# Reading a Binding Site Through Its Mutations

A tryptophan sits at the heart of this site, in a target loop that reads proline, tryptophan, isoleucine, proline. Around it lie a long helix, offering leucine, isoleucine, serine and threonine side chains along with an arginine, and strands carrying a second tryptophan. The target is a polyketide cyclase/dehydrase/lipid transport protein from Nocardia, and the binder is a small protein of 73 residues. Structures and binding effects alike are computed by a model, not measured in a laboratory.

Target sequence: MSDCGRLRIHHRVDLPATPEQVFDLLTDHWARLWPVTQRRIRDGADPATPNGPGSVRALRALGIWQIHESIVTHTRPRLIEYRTIRGPVRDHLGRLELTPAPSGGTHLDYRIWFDTAPWIPARLIAISLETTWRLWSVPRLRKLCRHLPGTTTN

Starting binder sequence: DDDDDDAALFFLLELFAQFDLIAGVDDGGPNEDGFLSVVDSLAKSPYGPIVQKILEEDPEFRKHYEEYRRRRR

This is the structural model for those sequences.
């Protein structure tokens, strides 16, 4: 809390899959949700969960941003937290919280805190993330959830 | 808000297109002068109103942008 920037983004979405299924999509298939290429450049501390805490993913966003993100919290099925350790933001924290939805699926509460260097307007970064999430990521996440076994909601 | 989202998307696409032209080497993102030069180019384009809105809403960024423009003279 004290070691992250200002809250810039707060998304809420209901998804037609269980919290365990959504958690696994968010952790193991992150690059399917964003317009990025991704490579895991460091395995997590526990060999059974290579995308768990201590893992680092290298992302290339929009052809120009080289971003390294470290997973710092991996509490299946309810909580994922990650930080940017190389990129255009400072004091970044991404937090994905999953709870059962009353409708039988999952409620995703996604908050992103960050600041920037003074010569980068934080609002520009926030608009980029919000626009991409709304127009690109959410449709893909919903589509992936609908194609999972055992889901019957549409 | 949908019109604002469309304008923001087109601004971002143009920003990244111009940035790709000047970045050259893949070094993890822009330096300050490179970023500010792209913003200055967009301020002179049809995206100028978006740039002005950012400048109005971010006094610290505006200070750096105005300082950049002063140095460039």

The loop tryptophan is the target's Trp119, and the strand tryptophan is its Trp65. In the starting model, the binder's helix 1 lies along the target helix around Leu124 and Ser128, while its helices 2 to 4 surround Trp119 and Pro121. Each candidate below changes the working design, meaning the best one so far.

## 1. L12S + P30K

The L12S + P30K change is predicted to help, and it becomes the working design. Residue 12 is in the binder's helix 1, where Leu12 lies against the target's Leu124 and Ser128. Ser12 instead meets Ser128 and Thr131, and its backbone hydrogen-bonds to Ser128. In a binder loop, Pro30 rests on the target's Trp65, whereas Lys30 only grazes Trp119. The whole pose shifts too. A small polar serine plausibly suits the neighboring Ser128 and Thr131, but the two mutations arrive together and cannot be credited separately.

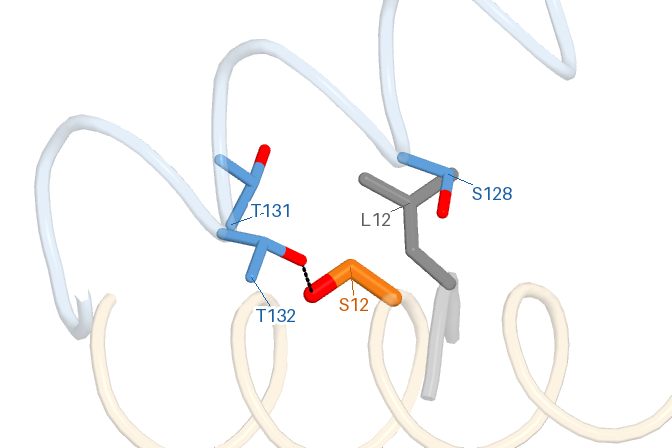
L12S with the target's Ser128, Thr131 and Thr132; the old side chain is gray, the new one orange and the target's residues blue. Here and below, any dashes link polar atoms that lie close in one sampled model; the discussion ignores those that don't recur across predictions.

## 2. F16P + N31F

For F16P + N31F, predicted binding to the target is far lower, so the working design stays. Phe16, in helix 1, rests against the target's Pro35 and Val36, and Asn31, in a loop, lightly touches Trp119. With both mutations, the model no longer settles on a trustworthy placement, so there are no new contacts to interpret. Proline tends to disrupt helices, which may contribute, although the pair leaves the share of N31F unknown.

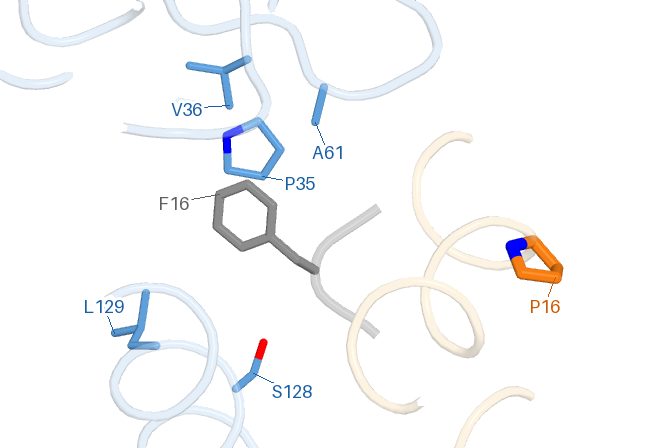
F16P laid onto the earlier pose, near the target's Pro35, Val36, Ala61, Ser128 and Leu129.

## 3. K30T

The K30T mutation is predicted to spare affinity for the target, leaving it about level, and the working design keeps Lys30. This loop residue makes only a slight contact with the target's Trp119, and Thr30 does the same. With so little contact at stake, swapping a long charged side chain for a short polar one probably matters little.

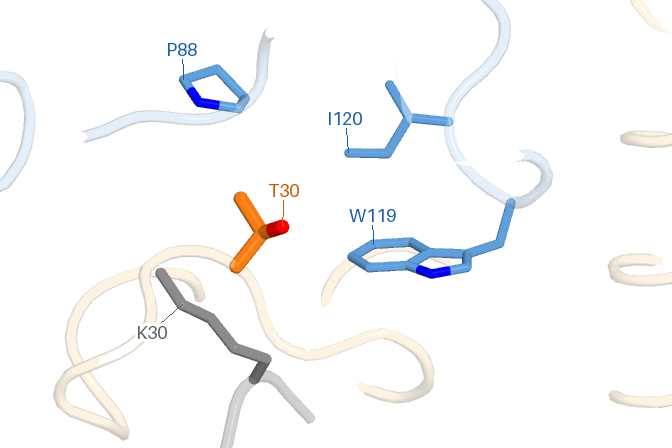
K30T beside the target's Pro88, Trp119 and Ile120.

## 4. L9F

The L9F change is predicted to help, and Phe9 joins the working design. In helix 1, Leu9 lies against the target's Leu135 and Trp136. Phe9 meets Ser128 and Thr131 instead, as the pose shifts and the binder's Asp5 forms a salt bridge with the target's Arg123. The larger aromatic ring may offer more surface to bury, though the new salt bridge could also contribute.

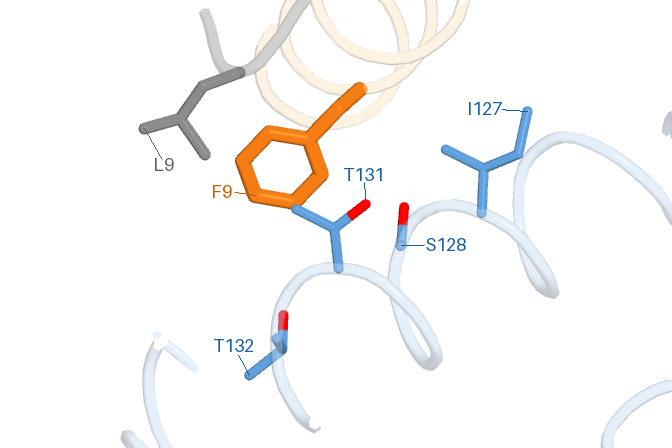
L9F with the target's Ile127, Ser128, Thr131 and Thr132.

## 5. I54V

For I54V, predicted binding to the target is steady, and the working design keeps Ile54. This helix 3 residue rests against the target's Pro121 and Leu124, and Val54 keeps both contacts. Valine is slightly smaller but just as greasy, which probably explains the tolerance.

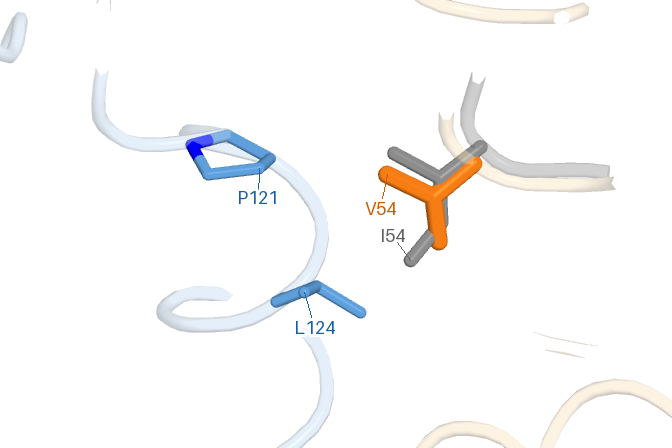
I54V against the target's Pro121 and Leu124.

## 6. S12L

The S12L mutation is predicted to compromise affinity for the target, so Ser12 stays. It tests position 12 alone. Ser12 now makes only light contact with the target's Leu124 and Ser128, and Leu12 presses more fully against both. Meanwhile, the binder's Asp5 loses its salt bridge with Arg123, Phe9 leaves Ser128, and Phe16 leaves Ile125. The bulkier leucine may gain its own contacts at its neighbors' expense.

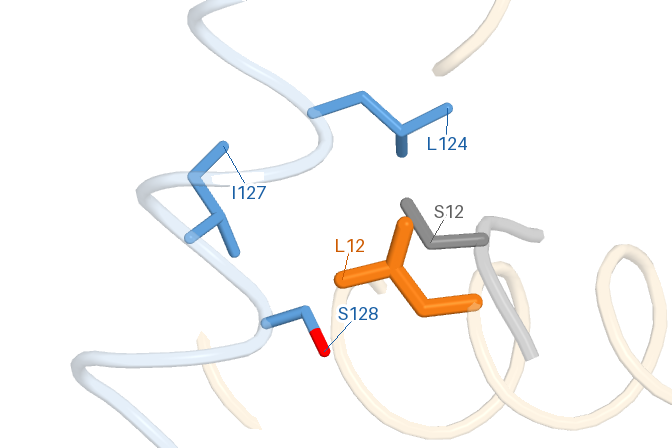
S12L near the target's Leu124, Ile127 and Ser128.

## 7. F16L

The F16L change is predicted to hurt, and the working design keeps Phe16. In the current pose, this helix 1 residue lies against the target's Ile125; Leu16 rests on Ala61 instead. The pose shifts, and Asp5 trades its salt bridge with Arg123 for one with Arg134. Ala8 gains Thr131, while Phe9 swaps Ser128 for Leu135. Leucine is greasy too, so the loss may reflect the missing aromatic ring and the disturbed neighbors.

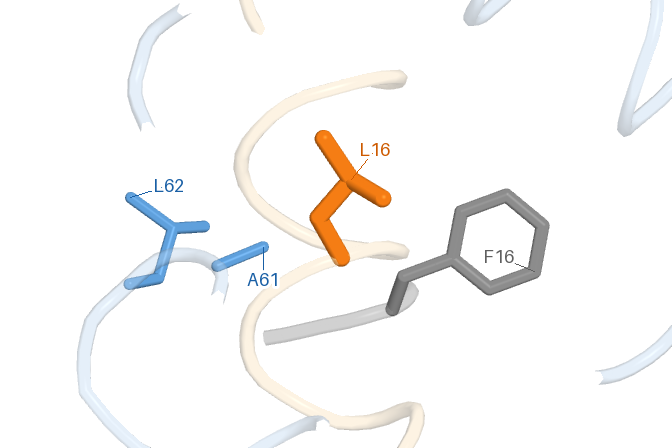
F16L with the target's Ala61 and Leu62.

## 8. L36F

For L36F, predicted binding to the target is lower, and Leu36 stays. In helix 2, Leu36 only brushes the target's Trp119, while Phe36 lies firmly against it. Ser12 also gains a side-chain hydrogen bond to the backbone of Leu124. Against that, Phe35 and Ile54 both leave Pro121, and Glu57 loses its salt bridge with Arg123. The extra bulk may win one aromatic contact while unsettling several others.

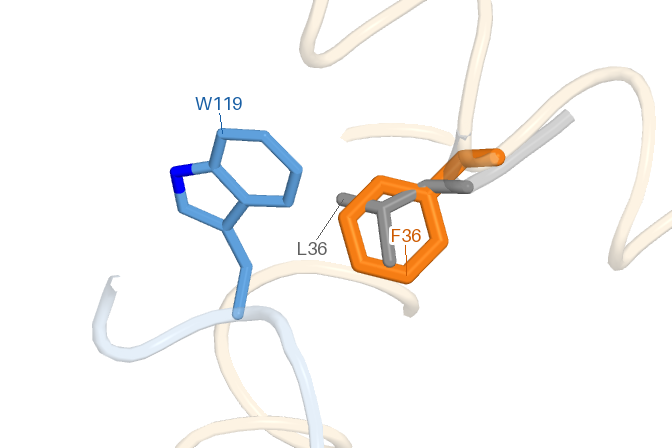
L36F beside the target's Trp119.

## 9. V25L + E32D

The V25L + E32D mutation is predicted to severely compromise affinity for the target, and neither half is kept. Val25, in a loop, has no lasting contact with the target, while Glu32, in helix 2, lies against Trp119. After the change, the model cannot place the binder reliably. Aspartate keeps the charge but is shorter than glutamate, so it may reach Trp119 less well. The contacts do not account for so large a drop, nor do they separate the two mutations.

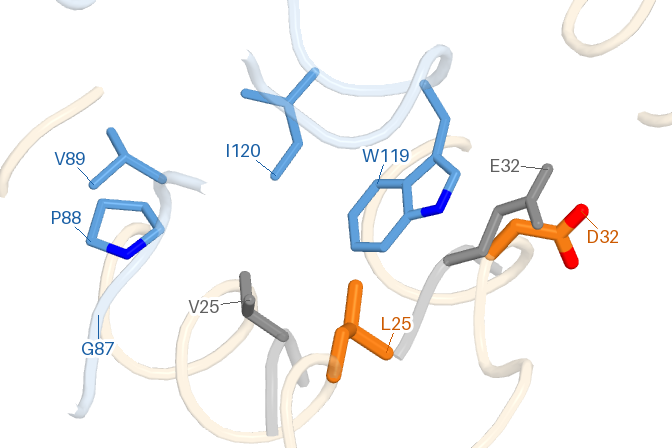
V25L and E32D laid onto the earlier pose, near the target's Gly87, Pro88, Val89, Trp119 and Ile120.

## 10. D20A

The D20A change is predicted to hurt, so Asp20 remains. At this helix 1 position, Asp20 has no settled contact with the target, and Ala20 gains one with Trp65. Even so, the pose shifts and Asp5 loses its salt bridge with Arg123. Losing that pairing of opposite charges may outweigh a small new contact.

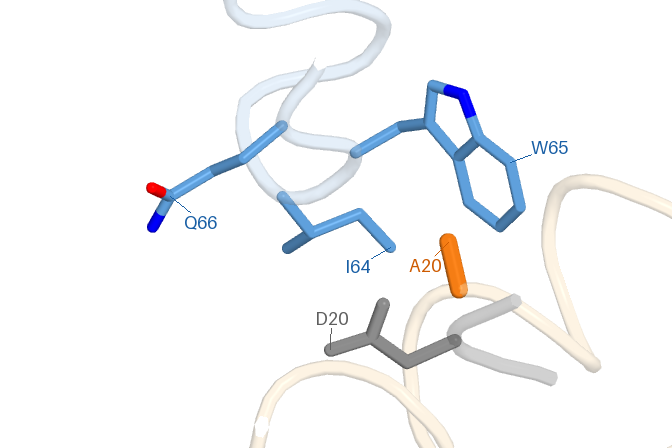
D20A near the target's Ile64, Trp65 and Gln66.

## 11. F9A + E32K

For F9A + E32K, predicted binding to the target is lower, and the working design is unchanged. Phe9, in helix 1, lies against the target's Ser128 and Thr131; Ala9 touches Leu135 instead. In helix 2, Lys32 keeps Glu32's contact with Trp119. The pose shifts, bringing Ser12 to Thr131, Leu13 to Trp136 and Leu15 to Leu124, but Asp5 loses its salt bridge with Arg123 and Phe16 leaves Ile125. Alanine offers far less surface than phenylalanine, a likely factor, though E32K is not ruled out.

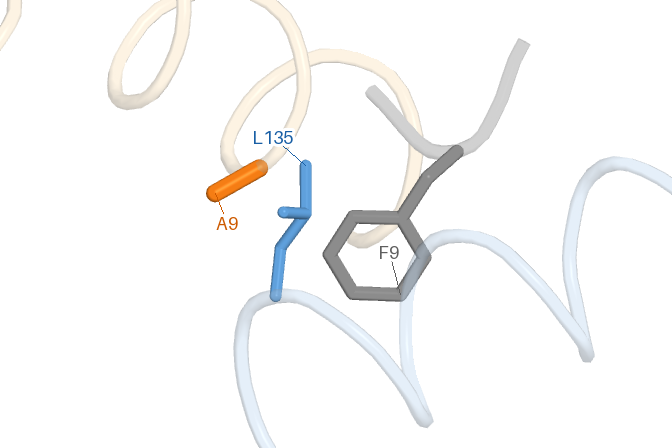
F9A with the target's Leu135.

## 12. N31Q

The N31Q mutation is predicted to spare affinity for the target, with no clear gain or loss, and Asn31 stays. This loop residue skims the target's Trp119, and the longer Gln31 lies against it more fully. Phe16, however, leaves Ile125. The gain and the loss may roughly cancel.

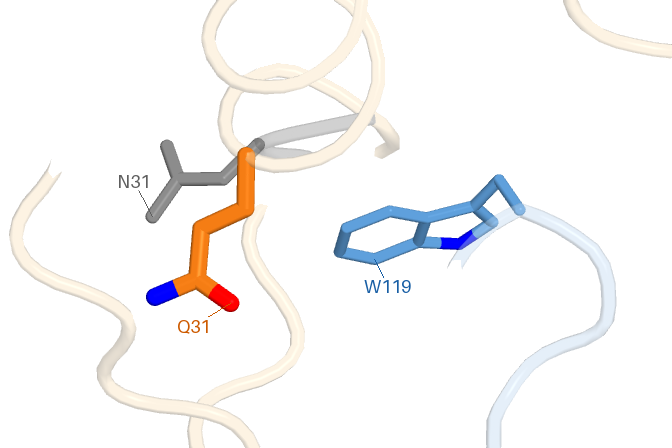
N31Q beside the target's Trp119.

## 13. I22E + V25A

The I22E + V25A change is predicted to do almost nothing, and the working design keeps Ile22 and Val25. Ile22, at the far end of helix 1, has no lasting contact with the target, while Glu22 meets Gln66. Loop residue 25 lacks a settled contact either way. One polar contact at the edge may simply add too little to register.

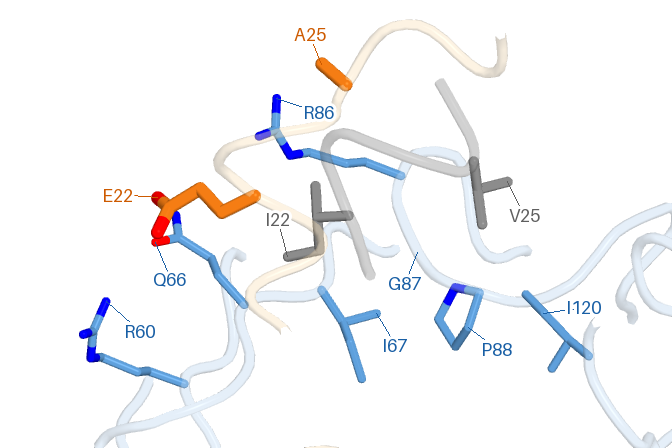
I22E and V25A near the target's Arg60, Gln66, Ile67, Arg86, Gly87, Pro88 and Ile120.

## 14. A8L + G28V

For A8L + G28V, predicted binding to the target is higher, and both mutations enter the working design. In helix 1, Ala8 touches the target's Ile127, while Leu8 reaches Arg123 and Leu124. In the loop, Gly28 has no settled contact, but Val28 lies against Trp65 and Pro88. Nearby, the backbone of Val25 hydrogen-bonds to Arg86, and Asp27 contacts Arg86 while its side chain hydrogen-bonds to the backbone of Gly87. Both mutations add greasy surface, a plausible reason for the gain, but their shares are unknown.

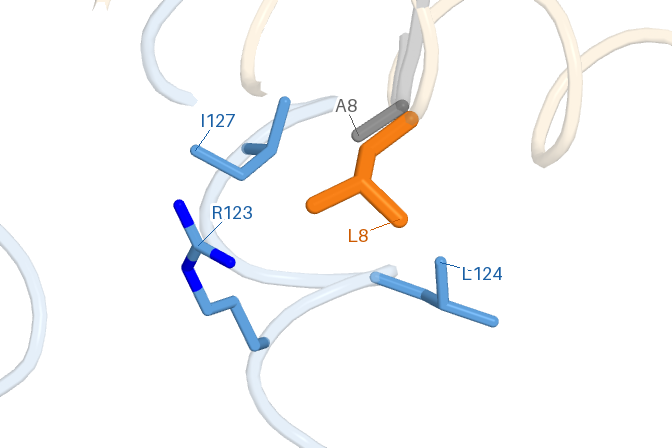
A8L with the target's Arg123, Leu124 and Ile127.

## 15. L13I + V25W

The L13I + V25W mutation is predicted to boost affinity for the target, and this pair also joins the working design. In helix 1, Leu13 rests on the target's Leu62, and Ile13 on Trp65. In the loop, Val25 gives up its backbone hydrogen bond to Arg86, but Trp25 spreads over Trp65, Gln66 and Pro88. Val28 gains a backbone hydrogen bond to Trp119 and contact with Ile120, and Ser12's side chain hydrogen-bonds to the backbone of Leu124. Asp27 loses its contacts with Arg86 and Gly87, and Ile54 leaves Leu124. The large aromatic surface of Trp25 probably helps, though L13I may share the credit.

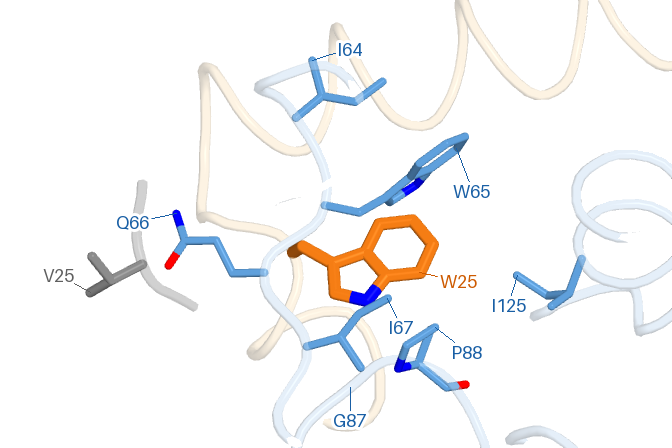
V25W with the target's Ile64, Trp65, Gln66, Ile67, Gly87, Pro88 and Ile125.

## 16. N31D

The N31D change is predicted to do nothing much, so Asn31 stays. Asn31 and Asp31 both make only slight contact with the target's Trp119. Val28 loses its contact with Ile120, apparently without much cost. A side chain this lightly engaged probably has little influence, even when it gains a charge.

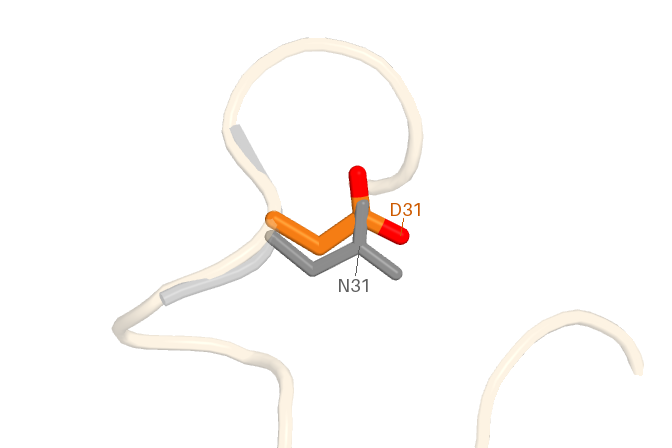
N31D in its loop, with no target residue close enough to be drawn.

## 17. L15Y

For L15Y, predicted binding to the target is far lower, and Leu15 is kept. This helix 1 residue only lightly touches the target's Leu124, and Tyr15 loses even that. Ser12 loses its hydrogen bond to the backbone of Leu124, and Val28 loses both its backbone hydrogen bond to Trp119 and its contact with Ile120. Tyrosine's greater size and polar hydroxyl may fit poorly here, but the lost contacts do not fully explain such a large drop.

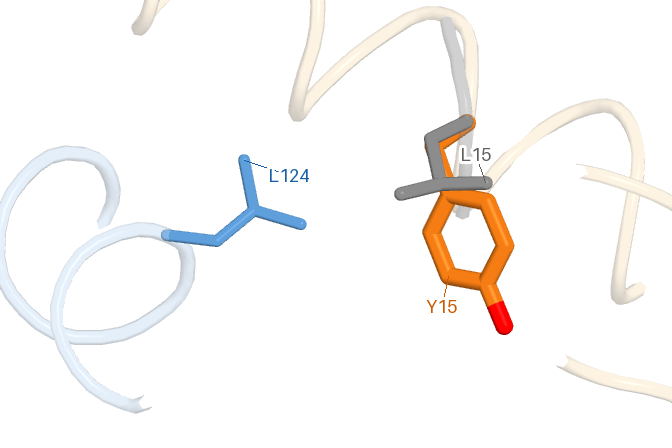
L15Y near the target's Leu124.

## The best design

The best design overall is the working design set by L13I + V25W. It is predicted to bind far better than the starting binder, through an interface the model places with confidence.

Final binder sequence: DDDDDDALFFFSIELFAQFDLIAGWDDVGKNEDGFLSVVDSLAKSPYGPIVQKILEEDPEFRKHYEEYRRRRR

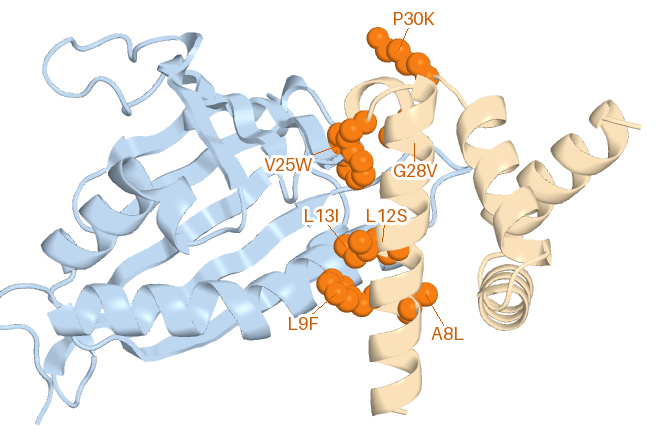
The whole final complex, with the target pale blue, the binder pale orange and the side chains that differ from the start shown as orange spheres.

## What this target wants from a binder

The predictions favor a first helix that lies along the target's helix from Arg123 to Thr131. Position 9 favors an aromatic side chain: Phe9 beats leucine on its own, and alanine does worse, though only alongside E32K. Position 12 favors a small polar residue, since returning to leucine costs predicted affinity. Position 16 favors phenylalanine over leucine, and position 15 favors leucine strongly over tyrosine. Leucine at 8 and isoleucine at 13 belong to winning pairs, so their own value is less certain.

Acidic residues matter too. Asp5 and Glu57 both pair with the target's Arg123 in the final model, and several weaker candidates lose the Asp5 bridge. Asp20 is worth keeping, since alanine there is predicted to hurt.

The loop should cover Trp65 and Pro88 with greasy or aromatic surface. Trp25 and Val28 do this, though each arrived with a partner. Around Trp119 and Pro121, Phe35, Phe61 and His64 provide the contacts but were never varied. Glu32 also touches Trp119; both of its replacements came in losing pairs, so keeping it is the cautious choice.

Some positions are forgiving. Valine can replace Ile54, threonine can replace Lys30, and glutamine or aspartate can replace Asn31, all with little predicted effect.

What to avoid is bulk where the fit is already settled, as at positions 12, 15 and 36, and probably proline within helix 1. A new contact is not enough by itself: S12L, L36F and D20A each gain one and are still predicted to bind less well, as contacts elsewhere are lost.